Student: The target is an S1 motif domain-containing protein from Planctomycetota, possibly just one domain of it, and the binder is a nanobody.

Target sequence: MIKGIQEQTGTTIEVEEDGTIYISCLGGDGHLRAREIIESITQPPEVGRIYEQAKVVSVKDFGVFVEIVPGVEGLCHISELSEGYVKNVEDVCKMGDLISVKLILIDDQGRLKLSRKAALIETKKKQKPEEK

Starting nanobody: DVQLQESGGGSVQAGGSLTLSCTASGLGYYNYLMGWYRQAPGKERELIATIDSDGVTYYKDSVQGRFIITRDNTGDNTKSTVTLQMNRLKPEDTAVYYCNTFDIYLRRETWGQGTRVTVSS

Here is the predicted structure of the unmutated complex.
């Protein structure tokens, strides 16, 4: 992983015993790209964040399980799939689809509750003056 | 282990009402999505209503406005009771009704034994 990031960004990455990470390069701004990649991997799931390329990994009668980042899955309940009524989950989402979901809650057991409805509403607000 | 105990089925005339009950024990209701399915003769089992640990509900169009799902949180988080109040029953509501729980963490379903509901014309 570290070696791949160094090659992709043209940087040198050093990790100290105390967990401090140094990123350097001889020129350009590859260190900024390397920092962003490292931060995205190391940051925990954040309530309120929209994950725009989340993959549907399981389809059930009551909703879908969605992978928001590698190794992290949550449930988007059928009531959260769309702004309107959803008769069948498969009418809206299929296995393997890439969808936008908002992380709306992390429960006491660490389970992630996702909402496609909330993500759609928020996306419409951002695109209000542009959408033709 | 989760155990489900269903009750409340029977025969009723069209326009009548029945209440189904399902008690899940073994884990608190907080950890489970609960719902009701039904299977009419010659048809596949279909989801008709769900309720999550926060009380958020979903209903199929065919039962919306006639059926009411509620969840009783009695303060013992190892036990949850879900009821389905079925009003203005129609002959097409005749089916075996199944309580279902889904452990979102373990990705495991538990099904009730089924409760027969017959609605006569």
């Amino acid at each position: 992983m570290i070696k791949g990031i160094q090659e992709q960004t043209g940087t040198t990455i050093e990790v100290e015993e105390d967990g401090t990470i140094y990123i350097s390069c001889l020129g350009g701004d590859g260190h900024l790209r390397a920092r962003e990649i490292i931060e995205s991997i190391t940051q925990p799931p954040e309530v309120g964040r929209i994950y725009e390329q989340a993959k549907v990994v399981s389809v059930k009668d009551f909703g879908v399980f969605v992978e928001i980042v590698p190794g992290v899955e949550g449930l988007c309940h059928i009531s959260e799939l769309s702004e309107g009524y959803v008769k069948n989950v498969e009418d809206v989402c299929k296995m393997g689809d890439l969808i936008s979901v908002k992380l709306i809650l992390i429960d006491d057991q660490g389970r992630l509750k996702l909402s496609r409805k909330a993500a759609l509403i928020e996306t419409k607000k951002k695109q209000k003056p542009e959408e033709k | 282990d989760v155990q489900l105990q269903e009750s409340g089925g029977g025969s009723v005339q069209a326009g009548g009402s029945l209440t189904l009950s399902c008690t899940a024990s073994g884990l608190g209701y907080y950890n489970y999505l609960m719902g009701w399915y039904r299977q009419a003769p010659g048809k596949e089992r279909e989801l008709i209503a769900t309720i999550d640990s926060d009380g958020v509900t979903y209903y199929k169009d065919s039962v919306q406005g006639r059926f009411i799902i509620t969840r009783d949180n009695t303060g013992d988080n190892t036990k949850s009771t879900v009821t389905l109040q079925m009003n203005r029953l129609k002959p097409e509501d005749t089916a075996v009704y199944y309580c279902n729980t889904f452990d979102i963490y373990l990705r495991r379903e538990t099904w009730g034994q089924g409760t027969r509901v017959t609605v006569s014309s």

What is the site like?

Tutor: It consists mostly of strands and loops. The target offers Phe62, Phe65, Leu75, Ile78 and Tyr85 for packing, among polar residues such as Glu73, His77, Arg111 and Lys113. Numbering runs sequentially along each chain, without an antibody scheme. All structures and binding effects described here are computed, not measured.

Student: Each mutant is compared with the parent, the best design so far. What do I104V and Y105F in CDR3 do together?

Tutor: The mutant is predicted to bind about as well, so the parent stays. Binder Ile104 lies against target Phe65, Leu75 and Arg111, and the shorter valine gives up Leu75. Binder Tyr105 also rests on Arg111, whereas phenylalanine finds no lasting partner. The lost contacts appear dispensable.

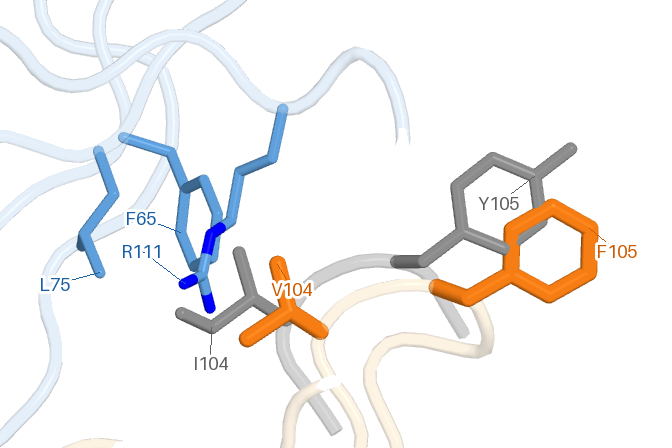
I104V and Y105F beside target Phe65, Leu75 and Arg111, with old side chains gray, new ones orange and target residues blue. These views use one predicted model apiece and draw its polar contacts as dashes; the discussion ignores those that don't recur across predictions.

Student: What about Y58N in CDR2?

Tutor: It is predicted to bind far worse. Binder Tyr58 packs against target Ile78 and Tyr85 and hydrogen-bonds to the backbone of Val86 and Lys87. Asparagine probably lacks the size to do both, though the mutant cannot be placed reliably enough to tell.

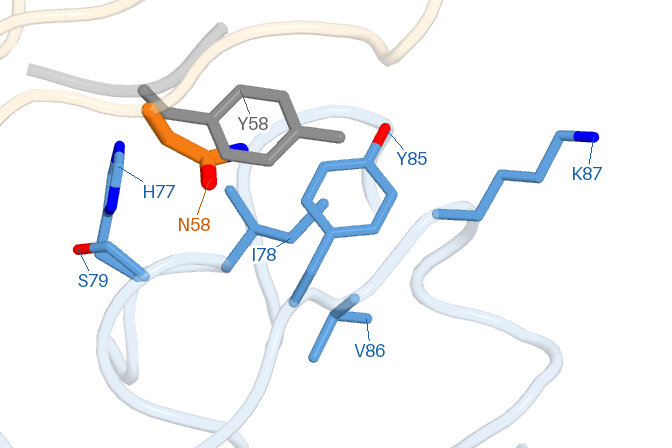
Y58N with target Ile78, Tyr85, Val86 and Lys87.

Student: And F102L with R107K, both in CDR3?

Tutor: Predicted binding is essentially unchanged, and neither is kept. Binder Phe102 touches target Lys60, Phe62 and Phe65, while leucine reaches only Phe62. Lysine at 107 preserves arginine's packing against target Phe65 and its salt bridge to Glu73.

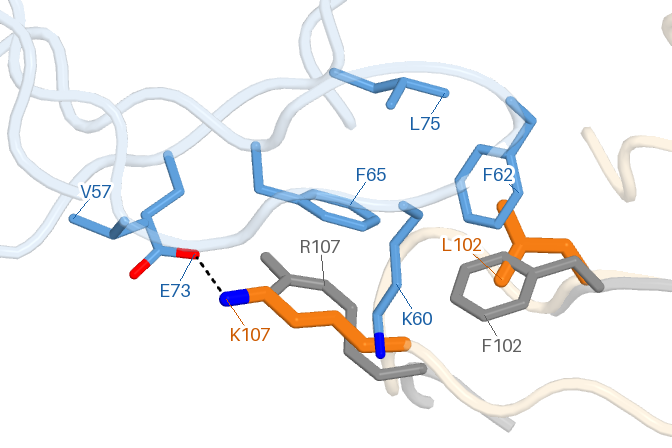
F102L and R107K near target Lys60, Phe62, Phe65 and Glu73.

Student: How does L33H in CDR1 fare alongside R107Y?

Tutor: This pair is predicted to bind worse. In the parent, Leu33 sits against target Phe62 and His77, and Arg107 pairs with target Glu73. Histidine adds polarity and tyrosine removes the positive charge. Either could matter, but the mutant's modelled placement is too uncertain to show new contacts.

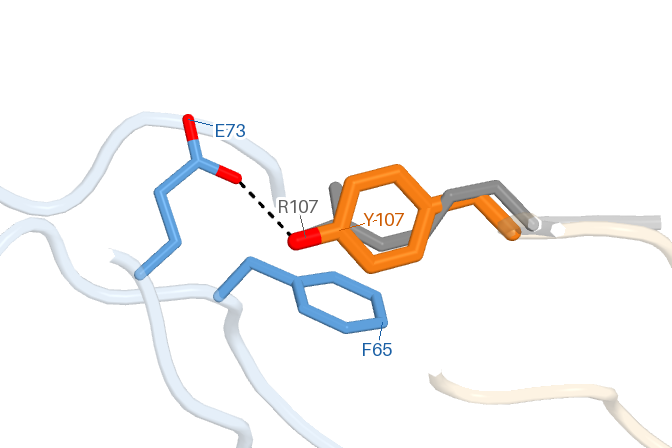
R107Y beside target Phe65 and Glu73.

Student: What happens with Y58D?

Tutor: The mutant is predicted to bind far worse, and has no trustworthy arrangement on the target. Like asparagine, aspartate presumably cannot replace the ring against target Ile78 and Tyr85 or reach the backbone that tyrosine bonds to.

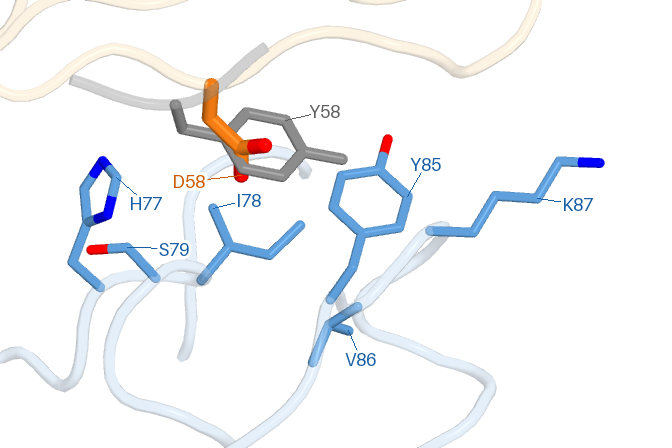
Y58D among target Ile78, Tyr85, Val86 and Lys87.

Student: And R107K alone?

Tutor: It is predicted to bind much like the parent, which stays. Lysine loses the packing against target Phe65 but holds the salt bridge to Glu73, suggesting that either positive side chain can serve.

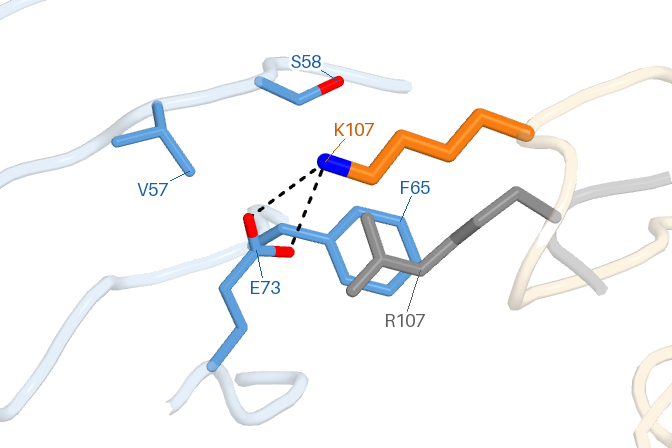
R107K with target Val57, Ser58, Phe65 and Glu73.

Student: What does D54E in CDR2 do?

Tutor: It leaves predicted binding about level and is not adopted. Binder Asp54 forms a salt bridge with target Lys113, while the longer glutamate only grazes Leu105 and Lys113. That particular bridge seems to contribute little in this parent.

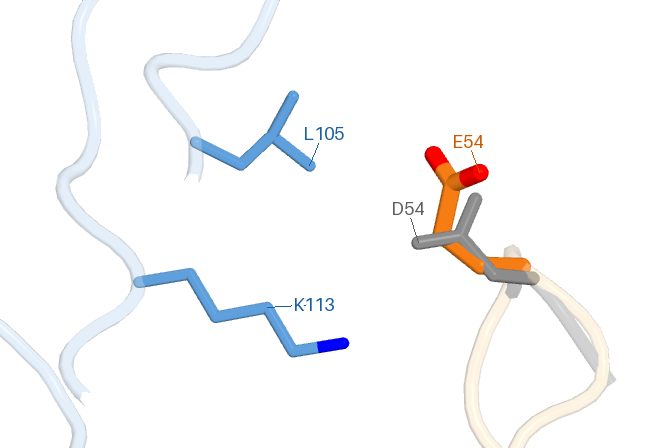
D54E near target Leu105 and Lys113.

Student: How about L33V in CDR1?

Tutor: This mutant is predicted to bind far better and becomes the parent. Leucine contacts target Phe62 and His77, whereas valine keeps only Phe62. Elsewhere, binder Tyr105 gains a hydrogen bond to the backbone of target Gln109. A smaller nonpolar side chain may let the surfaces settle together, but the contacts do not fully explain so large a gain.

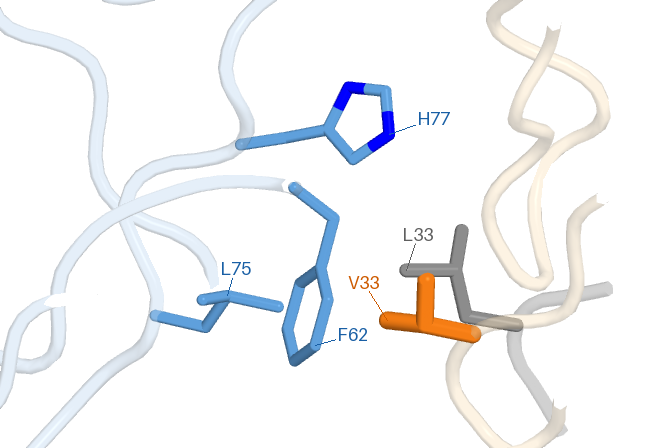
L33V beside target Phe62, Leu75 and His77.

Student: With Val33 in place, what does V56T in CDR2 do?

Tutor: It is predicted to bind better, so it is carried forward too. Valine merely brushes target His77 and Ser79. Threonine is similar in size but has a hydroxyl, and it hydrogen-bonds to target Lys113. Binder Asn31 also gains a hydrogen bond to target Asp107, binder Asp52 a salt bridge to target Arg111, and binder Ile104 contact with target Leu75, while the bond to target Gln109 disappears. The benefit may be spread across these changes.

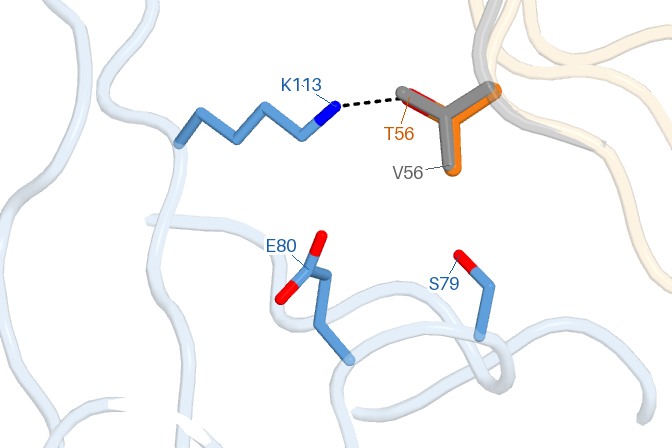
V56T with target Ser79, Glu80 and Lys113.

Student: What about Y58M together with R107L?

Tutor: Together they are predicted to bind far worse. Methionine touches target Ile78 and Ser79 but loses Tyr85 and the backbone hydrogen bonds. Leucine hardly reaches target Phe65 and cannot form the Glu73 salt bridge. Among other shifts, binder Asp61 loses a hydrogen bond to target Tyr85. Both replacements remove interactions, so neither can take the blame alone.

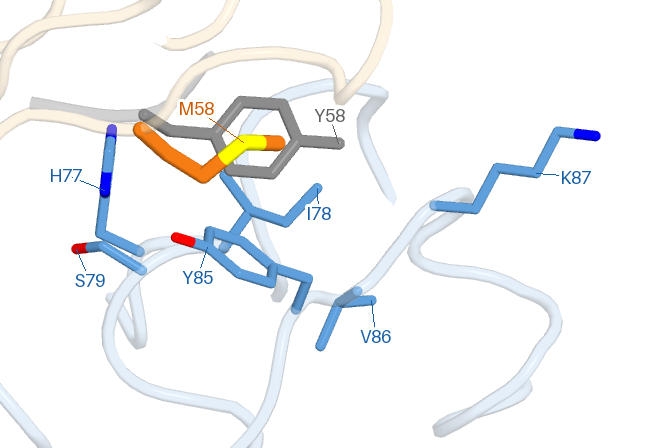
Y58M near target Ile78, Ser79, Tyr85, Val86 and Lys87.

Student: And F102L by itself in this parent?

Tutor: Here it is predicted to bind far worse. Leucine retains target Phe62 and Phe65 but loses target Lys60, and binder Asp61 again loses a hydrogen bond to target Tyr85. Yet the starting design tolerates this replacement alongside R107K, also without the Lys60 contact. The ring's value apparently depends on the rest of the binder.

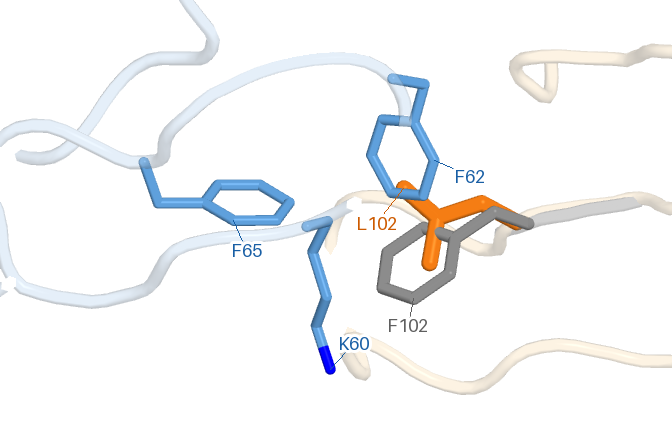
F102L beside target Lys60, Phe62 and Phe65.

Student: What comes of Y29S in CDR1?

Tutor: No real change in binding is predicted, and the parent stands. Binder Tyr29 leans on target Gln109, which serine scarcely reaches, so that packing looks peripheral.

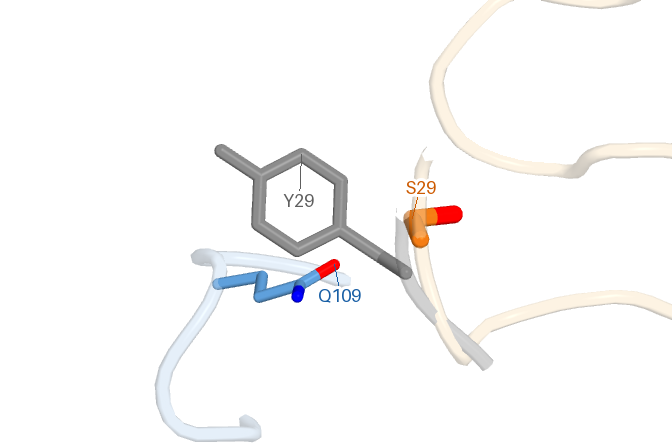
Y29S with target Gln109.

Student: How do D52Q and T56Y, both in CDR2, fare?

Tutor: That mutant is predicted to bind far worse, with no dependable model of its contacts. In the parent, Asp52 rests against target His77 and forms salt bridges with Arg111 and Lys113, while binder Thr56 hydrogen-bonds to the same lysine. Removing the charge, adding a bulky ring, or both could disrupt this network.

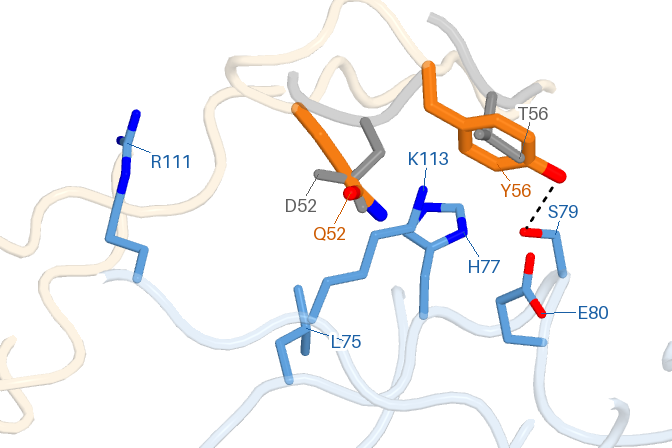
D52Q and T56Y near target His77, Ser79, Arg111 and Lys113.

Student: What about Y58F?

Tutor: It is predicted to bind worse. Phenylalanine still packs against target Ile78 and Tyr85, but without the hydroxyl the bonds to the Val86 and Lys87 backbone vanish. Binder Asn31, Asp52 and Asp61 also lose polar contacts, although binder Tyr37 and Thr50 make new contacts. The ring alone appears insufficient.

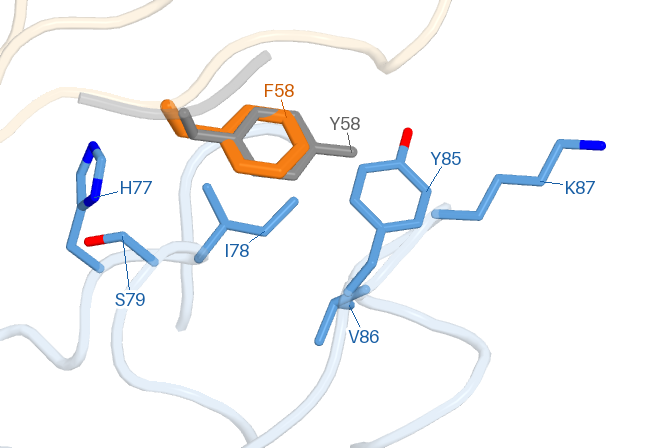
Y58F beside target Ile78, Tyr85, Val86 and Lys87.

Student: What does R107K do in the current parent?

Tutor: Once more, predicted binding is about the same, and arginine stays. Lysine maintains the contacts with target Phe65 and Glu73. Added packing of binder Thr50 against target Phe62, and of binder Tyr105 against target Arg111, brings no evident benefit.

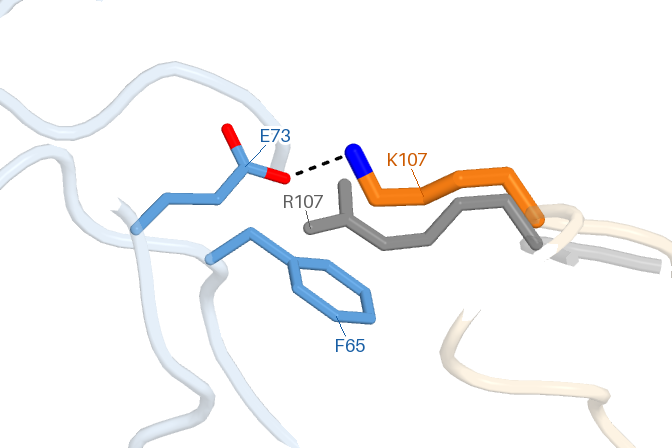
R107K near target Phe65 and Glu73.

Student: And T56I?

Tutor: With isoleucine, the nanobody is predicted to bind far worse. The hydrogen bond to target Lys113 gives way to faint contact with Ser79 and Lys113. Binder Asp52 also loses its hold on target His77 and Arg111, though binder Leu47 gains target Phe62. As with valine, a nonpolar side chain seems poorly matched to this polar patch.

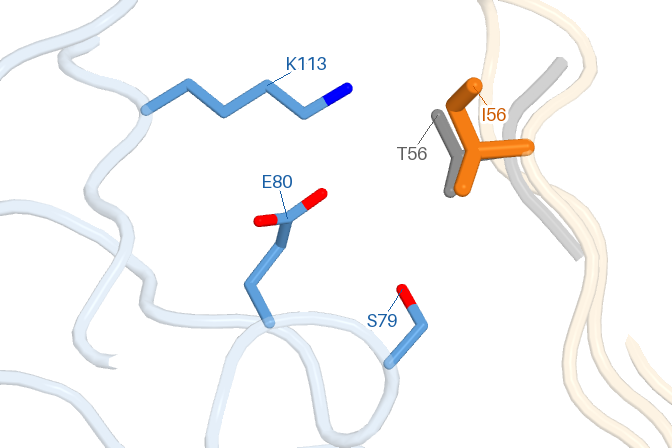
T56I with target Ser79, Glu80 and Lys113.

Student: What about I51Q with T56E, both in CDR2?

Tutor: The pair is predicted to bind better, and both are kept. Position 51 only skims target His77 before and after. Glu56 turns threonine's hydrogen bond with target Lys113 into a salt bridge, hydrogen-bonds to target Ser79, and packs against Ser79 and Glu80, despite sharing the latter's negative charge. Binder Tyr37 gains a hydrogen bond to target Asp61, and binder Thr50 meets target Phe62. The contacts point toward glutamate, but no mutant separates the two replacements.

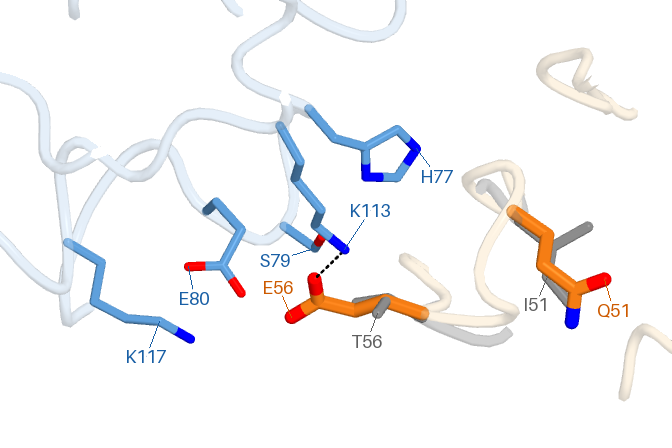
I51Q and T56E among target His77, Ser79, Glu80, Lys113 and Lys117.

Student: Which design is best overall?

Tutor: The one carrying L33V, I51Q and V56E relative to the start. It is predicted to bind far better than the starting nanobody, and its interface is modelled with confidence.

Final nanobody: DVQLQESGGGSVQAGGSLTLSCTASGLGYYNYVMGWYRQAPGKERELIATQDSDGETYYKDSVQGRFIITRDNTGDNTKSTVTLQMNRLKPEDTAVYYCNTFDIYLRRETWGQGTRVTVSS

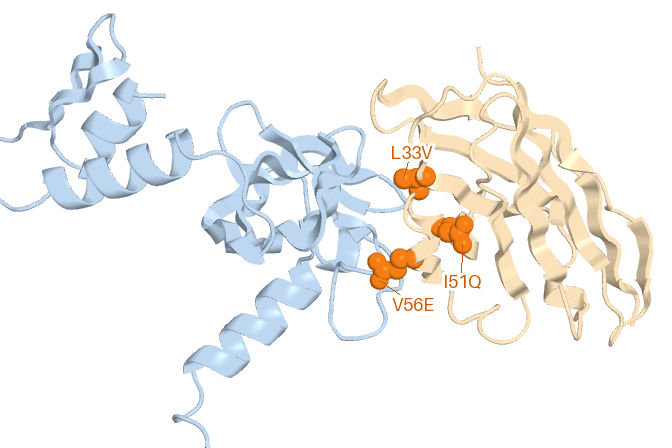
The final complex, with the target pale blue, the binder pale orange and side chains that differ from the start as orange spheres.

Student: What does this target want from a binder?

Tutor: The predictions favor tyrosine at binder position 58, with its ring against target Ile78 and Tyr85 and its hydroxyl reaching the backbone. Around target Phe62, they favor a compact valine at 33 and, in the improved parent, phenylalanine at 102.

Facing target Lys113, they favor a polar partner at 56, either threonine or, better in combination with Gln51, glutamate. Binder Asp52 and a positive residue at 107, opposite target Glu73, look worth keeping, although those charges are removed only in double mutants. The replacements tried at 29, 54, 104 and 105 matter little.

The predictions argue against replacing binder Tyr58, even with phenylalanine, against shrinking Phe102 in the improved parent, and against a nonpolar side chain at 56.